Designing a nanobody against a YwqK family antitoxin

The target is a toxin-antitoxin system YwqK family antitoxin from Bacteroidia.

Target sequence: MRQLFLIVMMLSLGALEIAAQEIKETDGLFYREGQVYTGPYVTHYPDGTLKMEMTLKKGKKNGQVRLYFENGTLNEIRSYRMNEMHGKWEVYNADRVLISEARYKKGLKHGAWIIRNERGNLLYELHYKKGAKTGTWRSYDEQGTLINEREYKDKM

Starting nanobody, numbered sequentially along the chain: QVQLQESGGGLVMTGGSLRLSCAVSGRTSDIDVYAWFRQAPGKEREFVSGMDLDLNVAYSADSVKDRFTISRDKTKNTVYLQMNSLKPEDTAVYYCAANVGGGFLGYTGSAGMDYWGQGTQVTVSS

Modelled complex:
């Protein structure tokens, strides 16, 4: 308390107010000054480069979380609905090549899941419905030749 | 609540082999991905190899593909990195990492990892 008061008297008030407004995550919820937070949230690498950005609603991830490499290029998009995995999930490498595409629905794997090598060539085509394997699963070699194919029946 | 501890690093000659181990403890049921990263002096931390536990699929960076293999012993809660045909360029501190959300093969950035080990030094001499 006294140390904080002296710092404010000798330093800018903006530095103290920034520290007091820091957003903290506890058990999957985000708080500012002890209250669940609604609004944008960003984090940075030690050199100040953008690391992660998201939108929070009532302390929960809601919308896209974007993760960046230290070189500033997009690494991942993760989509949430009130902390539940929902919507598009993508992974890029540091050369901006899309290497993974996936979807979630209500926290469960859903739809097509596409995985590529570092050059963007197709390796896997997978399908999910309500978290279970479904449809035709295919894998390819690095030359694009189909090397395995397996059919999964729907479970419900 | 997840702890990762690497071991097995050391000095090895060019062309040699090493196997790194990552002992995993704590609450591990929600882990989707284990990965190895490395950081050479003066360079940024880079992805080496990873595995998606749900898909049971492994992925390695092109620079180490066909030389390094990630594997897991579920009964020992241990993740391995088998490194063969080592080159001086492989000299780095190697880190084990884990992710608990939204995992699938292809994580190549450190920002997506939730847990990290302290690292183990690998030095490859000519």
């Amino acid at each position: 308390m006294r140390q904080l008061f002296l710092i404010v008297m000798m330093l800018s008030l903006g530095a103290l107010e920034i520290a007091a407004q820091e957003i903290k995550e506890t058990d999957g919820l985000f708080y500012r000054e002890g209250q669940v937070y609604t609004g944008p949230y960003v984090t940075h690498y030690p050199d100040g480069t953008l690391k992660m950005e998201m939108t929070l609603k009532k302390g929960k991830k809601n919308g896209q979380v974007r993760l960046y490499f230290e070189n500033g290029t997009l690494n991942e998009i993760r989509s949430y609905r009130m902390n539940e995995m929902h919507g598009k999930w993508e992974v890029y490498n540091a050369d901006r090549v899309l290497i993974s595409e996936a979807r979630y629905k209500k926290g469960l794997k859903h739809g097509a899941w596409i995985i590529r090598n570092e050059r963007g060539n197709l390796l896997y085509e997978l399908h999910y419905k309500k978290g279970a394997k479904t449809g035709t699963w295919r894998s390819y070699d690095e030359q694009g030749t189909l090397i395995n194919e397996r059919e999964y029946k729907d479970k419900m | 609540q997840v702890q990762l501890q690497e071991s097995g690093g050391g000095l090895v000659m060019t062309g040699g082999s090493l196997r790194l181990s990552c002992a995993v403890s704590g609450r591990t049921s929600d882990i989707d991905v284990y990965a190895w990263f490395r950081q050479a002096p003066g360079k940024e931390r880079e992805f080496v190899s990873g595995m998606d536990l749900d898909l049971n699929v492994a992925y390695s960076a092109d620079s180490v593909k066909d030389r390094f293999t990630i594997s897991r012993d579920k009964t020992k809660n241990t993740v391995y990195l088998q490194m063969n045909s080592l080159k001086p360029e492989d000299t780095a501190v190697y880190y084990c990492a884990a992710n608990v959300g939204g995992g699938f093969l292809g994580y190549t950035g450190s920002a997506g990892m939730d847990y990290w080990g302290q690292g183990t030094q690998v030095t490859v001499s000519s």

All structures and effects described here are a model's predictions and have not been verified by measurement.

Is the p.Gly106Tyr mutant predicted to outperform the starting design at binding?

Result: No, they perform alike. In the binder's CDR3, glycine only grazes the target's Ile99 and Ser100, whereas tyrosine rests against Asn117 and Leu123. Binder Leu55 gains contact with target Tyr124, but binder Asp62 loses its salt bridge to Arg119, so gains and losses may cancel. The starting design is kept.

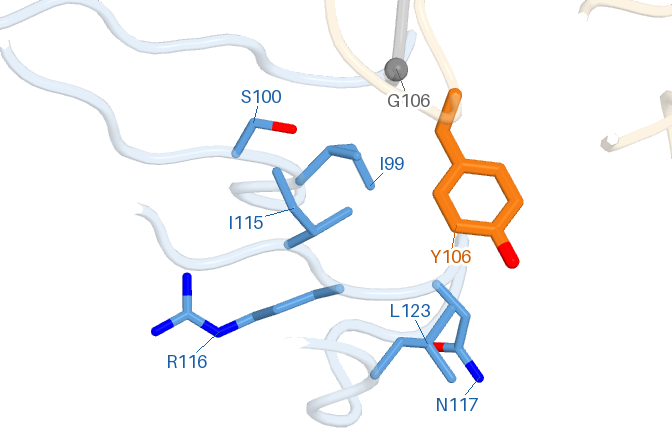
p.Gly106Tyr near Ile99, Ser100, Asn117 and Leu123, with the old side chain gray, the new one orange and target residues blue. These views use one predicted model apiece and draw its polar contacts as dashes; the discussion ignores those that don't recur across predictions.

Does p.Asp54Trp reduce the binder's predicted affinity for the target?

Result: Yes, it reduces it. Asp54, in CDR2, forms a salt bridge with the target's Lys109, which a bulky, uncharged tryptophan cannot do. The mutant has no reliable pose, so its contacts are unknown. Aspartate stays.

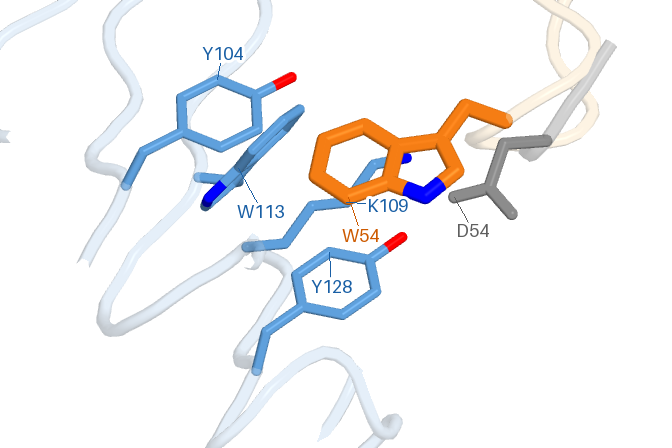
p.Asp54Trp laid onto the earlier pose, with target Tyr104, Lys109, Trp113 and Tyr128.

Is p.Gly112Glu deleterious to binding of the target?

Result: Yes, it is predicted to be strongly deleterious. The backbone of this CDR3 glycine hydrogen-bonds to the target's Arg78, and with glutamate the binder cannot be placed confidently. Such a close approach may leave little room for a side chain. The change is dropped.

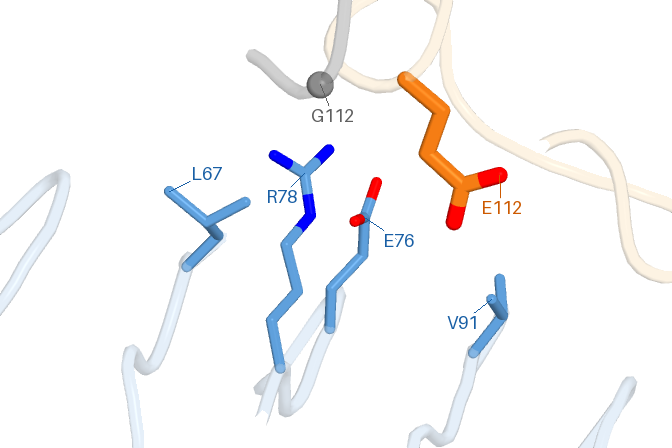
p.Gly112Glu with target Leu67, Glu76, Arg78 and Val91.

What's the binding verdict on p.Tyr107Arg?

Result: Favorable, with stronger predicted binding. The CDR3 tyrosine hardly reaches the target's Val91, while arginine forms a salt bridge with Glu76. That pairing seems to outweigh both the like charge of nearby target Arg78 and the loss of two framework salt bridges, from binder Asp62 and Lys65 to target Arg119 and Glu142. This becomes the best design so far.

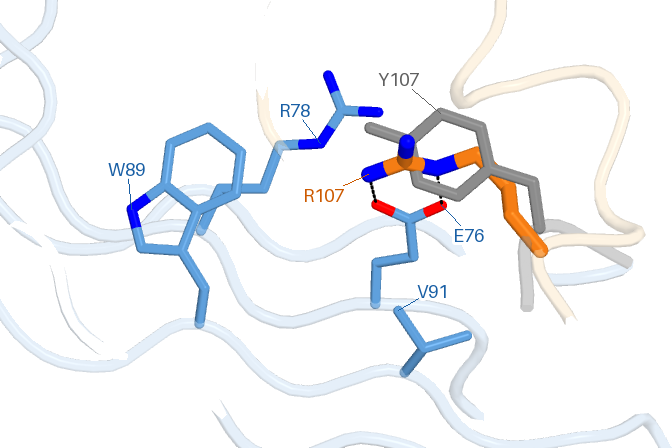
p.Tyr107Arg with target Glu76, Arg78, Trp89 and Val91.

How is binding affected by p.Leu105Asp?

Result: Very negatively, the model predicts. Leu105, in CDR3, lies against the target's Ile115 and Tyr124 and hydrogen-bonds to the backbone at Ser100. The mutant yields no dependable pose, probably because a charge is costly on this hydrophobic patch. Leucine is retained.

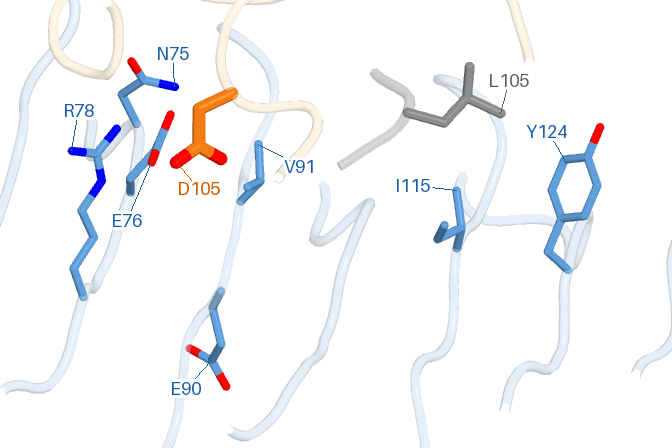
p.Leu105Asp laid onto the earlier pose, with target residues including Val91, Ile115 and Tyr124.

With Arg107 now in the binder, would p.Gly112Glu help or hurt the interaction?

Result: It is expected to hurt badly. This time the backbone hydrogen bond to the target's Arg78 is seen to survive, but neighboring binder Ala111 loses contact with target Lys51. Glutamate gains no salt bridge and may nudge the loop out of place. Glycine stays.

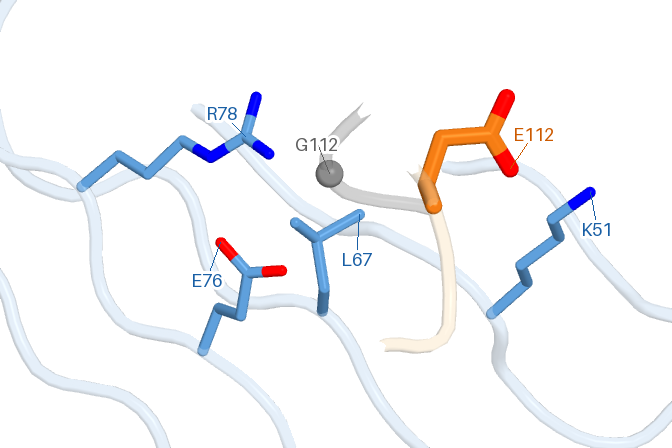
p.Gly112Glu with target Lys51, Leu67, Glu76 and Arg78.

Does the p.Asp32Ser mutant outperform the best design so far?

Result: No, it underperforms in predicted binding. Asp32, in CDR1, just brushes the target's Tyr104 and Lys109, and serine makes no consistent contact. Such slight contacts explain little, although a longer-range attraction to the lysine may be lost. The change is discarded.

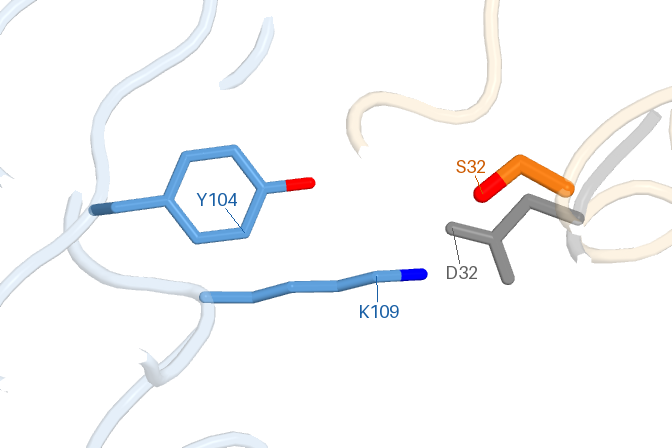
p.Asp32Ser with target Tyr104 and Lys109.

Does p.Gly112Val lower the binder's computed affinity?

Result: Yes, it lowers it. Valine keeps the backbone bond to the target's Arg78 and adds contact with Glu76, while binder Arg107 gains contact with Val91. However, binder Phe104 comes away from target Val91 and Ala102, suggesting that even an uncharged side chain here disturbs CDR3. Valine is not kept.

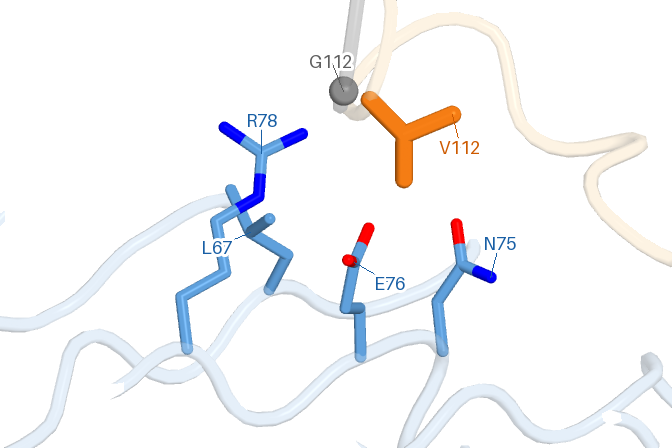
p.Gly112Val with target Leu67, Asn75, Glu76 and Arg78.

Is p.Gly102Tyr deleterious to binding?

Result: Yes, according to the prediction. This CDR3 glycine has a backbone hydrogen bond to the target's Tyr104. Tyrosine trades it for packing against target Trp89 and Tyr104, which apparently does not repay the lost bond or lost flexibility. Glycine remains.

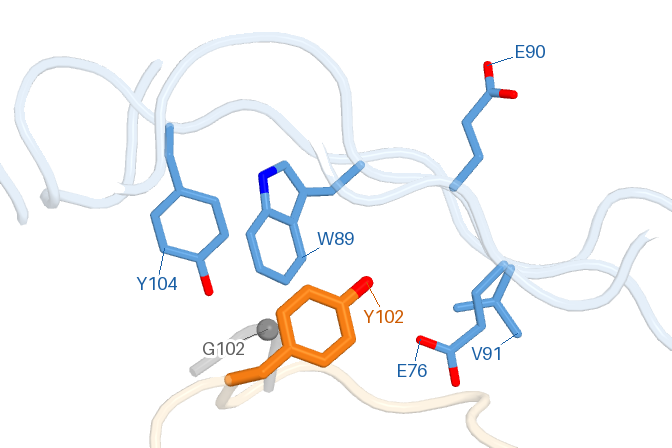
p.Gly102Tyr with target Trp89, Val91 and Tyr104.

What's the verdict on p.Gly109Ile?

Result: Unfavorable, with much weaker modelled binding. Glycine, in CDR3, lightly touches the target's Phe69 and Asn75, and isoleucine only grazes Asn75. Binder Phe104 loses target Ala102 and Trp113, and binder Ala111 loses Lys51. Losses on both sides of the change suggest that the loop's shape depends on this glycine, which is retained.

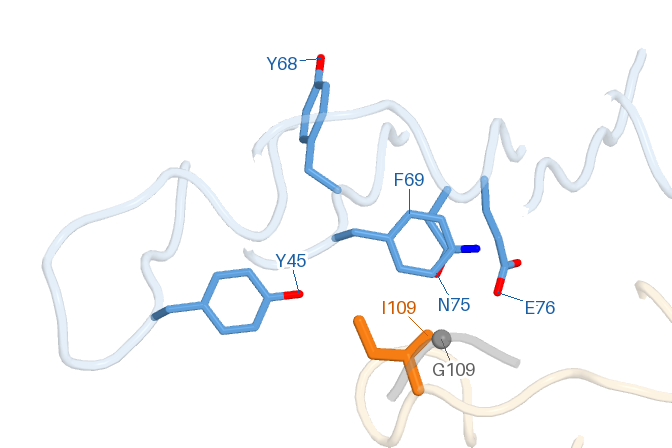
p.Gly109Ile with target Phe69, Asn75 and Glu76.

How is binding affected by p.Arg107Ser?

Result: Positively, in the model. Serine replaces the salt bridge to the target's Glu76 with hydrogen bonds to Asn75 and Glu76, and it sits against Val91. Binder Gly102 loses its bond to target Tyr104, and binder Phe104 its contact with Trp113. Even so, a small polar group seems to fit better, perhaps because it engages Glu76 without putting a positive charge beside Arg78. This is now the best design so far.

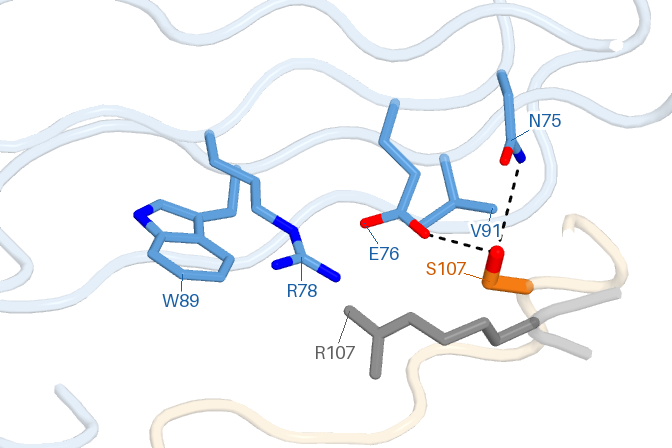
p.Arg107Ser with target Asn75, Glu76, Arg78 and Val91.

Would p.Asp54Ser help or hurt the interaction with the target?

Result: It is predicted to hurt considerably. Asp54 now has both a salt bridge to the target's Lys109 and a hydrogen bond to Tyr128, whereas serine manages only a hydrogen bond to Lys109. Binder Ser107 also loses target Val91. Binder Asp62 regains its salt bridge to Arg119, but that appears to be poor compensation. Aspartate is kept.

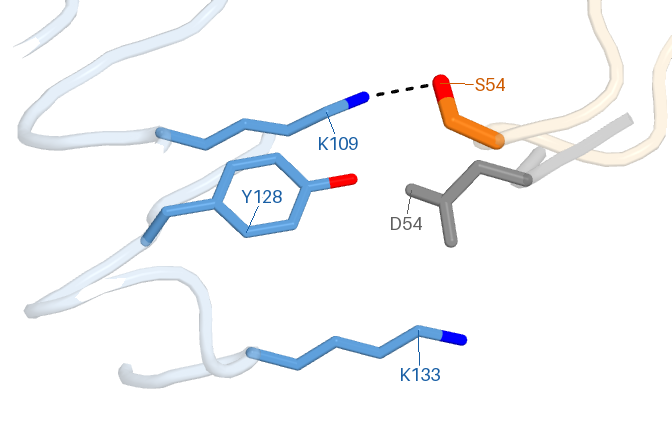
p.Asp54Ser with target Lys109, Tyr128 and Lys133.

Does the p.Gly112Pro mutant outperform the best design so far?

Result: No, its predicted binding falls far short, and no trustworthy pose emerges. Proline's ring restricts the backbone just where glycine bonds to the target's Arg78. Together with glutamate and valine, it suggests a need for glycine's small size or flexibility. The change is rejected.

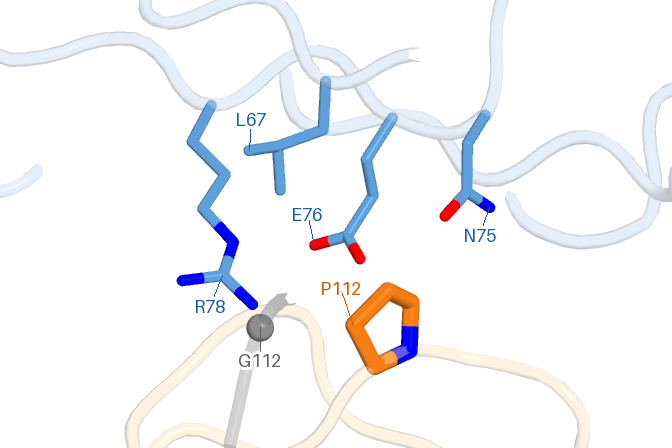
p.Gly112Pro with target Leu67, Asn75, Glu76 and Arg78.

Does p.Asp54Asn reduce the binder's expected affinity?

Result: Yes, sharply. Asparagine hydrogen-bonds to the target's Lys109 but loses the salt bridge and the bond to Tyr128. The binder shifts, its Leu55 leaving target Trp137 and its Gly102 regaining the bond to Tyr104. Since asparagine is nearly aspartate's shape, the negative charge is probably what matters. Asp54 stays.

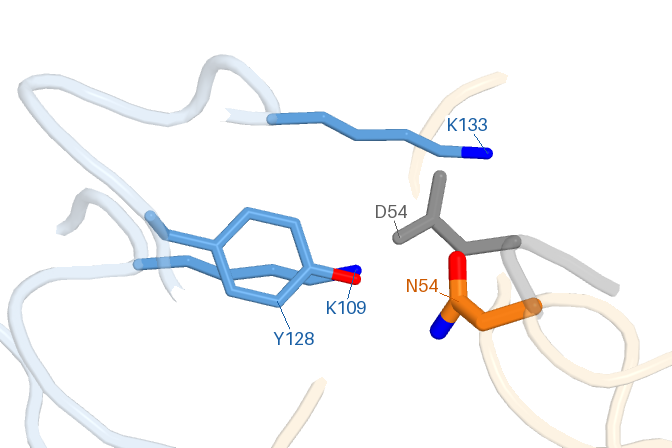
p.Asp54Asn with target Lys109, Tyr128 and Lys133.

Is p.Leu105Asn deleterious to binding of the target?

Result: Yes, it is computed to be deleterious. Asparagine keeps both the backbone bond to the target's Ser100 and the contact with Ile115, so the contacts alone do not explain the decline. A polar amide is plausibly a poorer partner for isoleucine, though less disruptive than charged aspartate. Leucine is kept.

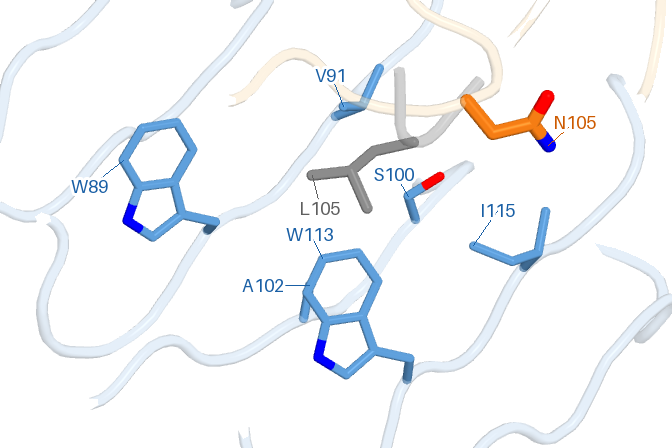
p.Leu105Asn with target Val91, Ser100, Trp113 and Ile115.

What's the binding verdict on p.Gly106Glu?

Result: Unfavorable, with far weaker predicted binding. Glycine skims the target's Val91 and Ile99, and the glutamate mutant has no convincing pose. Tyrosine was tolerated here in the starting design, so the trouble may be charge near hydrophobic residues more than size. The change is dropped.

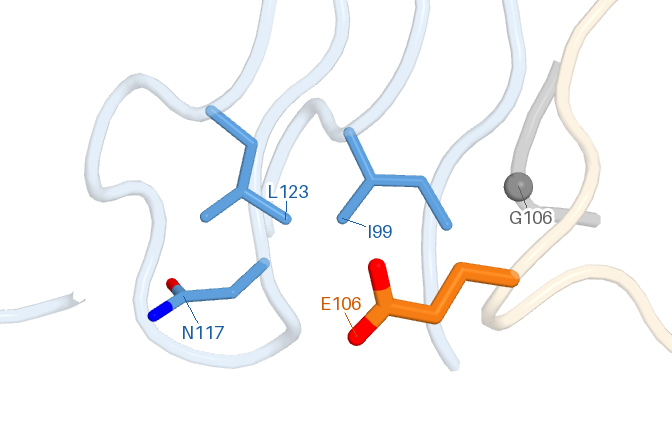
p.Gly106Glu with target Ile99, Asn117 and Leu123.

How is binding affected by p.Gly109Pro?

Result: The predicted effect is strongly negative. Glycine makes only faint contact with the target's Phe69 and Asn75, yet with proline the model cannot settle on a pose. As with isoleucine, the loop may be unable to adopt the shape glycine allows. Glycine stays.

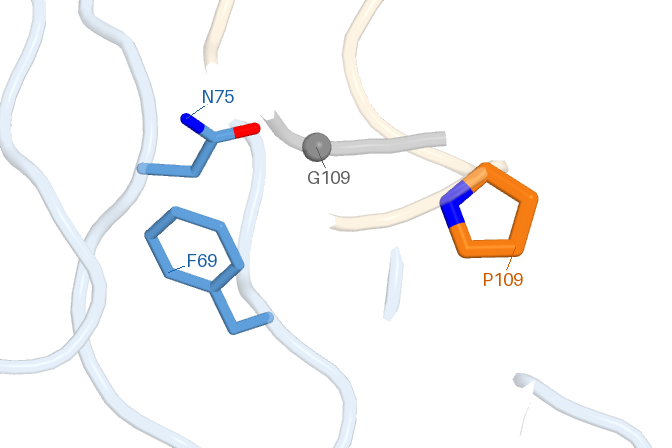
p.Gly109Pro laid onto the earlier pose, with target Phe69 and Asn75.

Would p.Ser107Leu help or hurt the interaction?

Result: The model expects it to hurt greatly. Leucine presses against the target's Glu76 but gives up serine's hydrogen bonds to Asn75 and Glu76, along with the Val91 contact. A greasy side chain likely leaves these polar groups unsatisfied. Serine is retained.

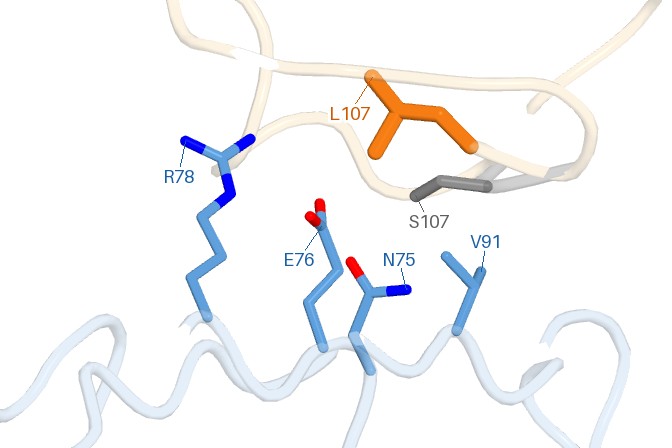
p.Ser107Leu with target Asn75, Glu76, Arg78 and Val91.

The best design overall differs from the start only by p.Tyr107Ser, reached by way of arginine. It is predicted to bind far better, and its modelled interface is moderately confident.

Final sequence: QVQLQESGGGLVMTGGSLRLSCAVSGRTSDIDVYAWFRQAPGKEREFVSGMDLDLNVAYSADSVKDRFTISRDKTKNTVYLQMNSLKPEDTAVYYCAANVGGGFLGSTGSAGMDYWGQGTQVTVSS

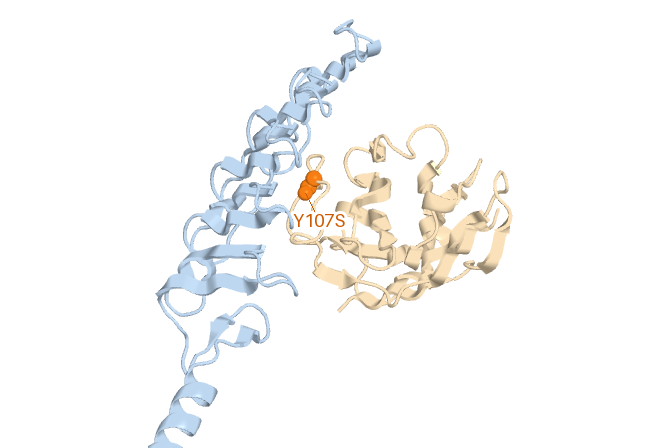
The final complex, with the target pale blue, the binder pale orange and the changed side chain, Ser107, as orange spheres.

For this target, the predictions favor a small hydrogen-bonding side chain at binder position 107, facing target Asn75 and Glu76. They favor aspartate at 54, paired with target Lys109 and Tyr128, and hydrophobic leucine at 105, against target Ile115. Binder Leu55, Val57 and Ala111 were never varied, but supply packing against target Leu126 and Trp137, Tyr124, and Lys51 and Leu67, respectively.

The predictions also favor keeping the binder's Asp32 and its glycines at 102, 109 and 112, the last bonded through its backbone to target Arg78. They argue against removing the charge at binder position 54, placing an acid at 105 or 106, putting leucine at 107, or replacing those glycines merely to gain contacts.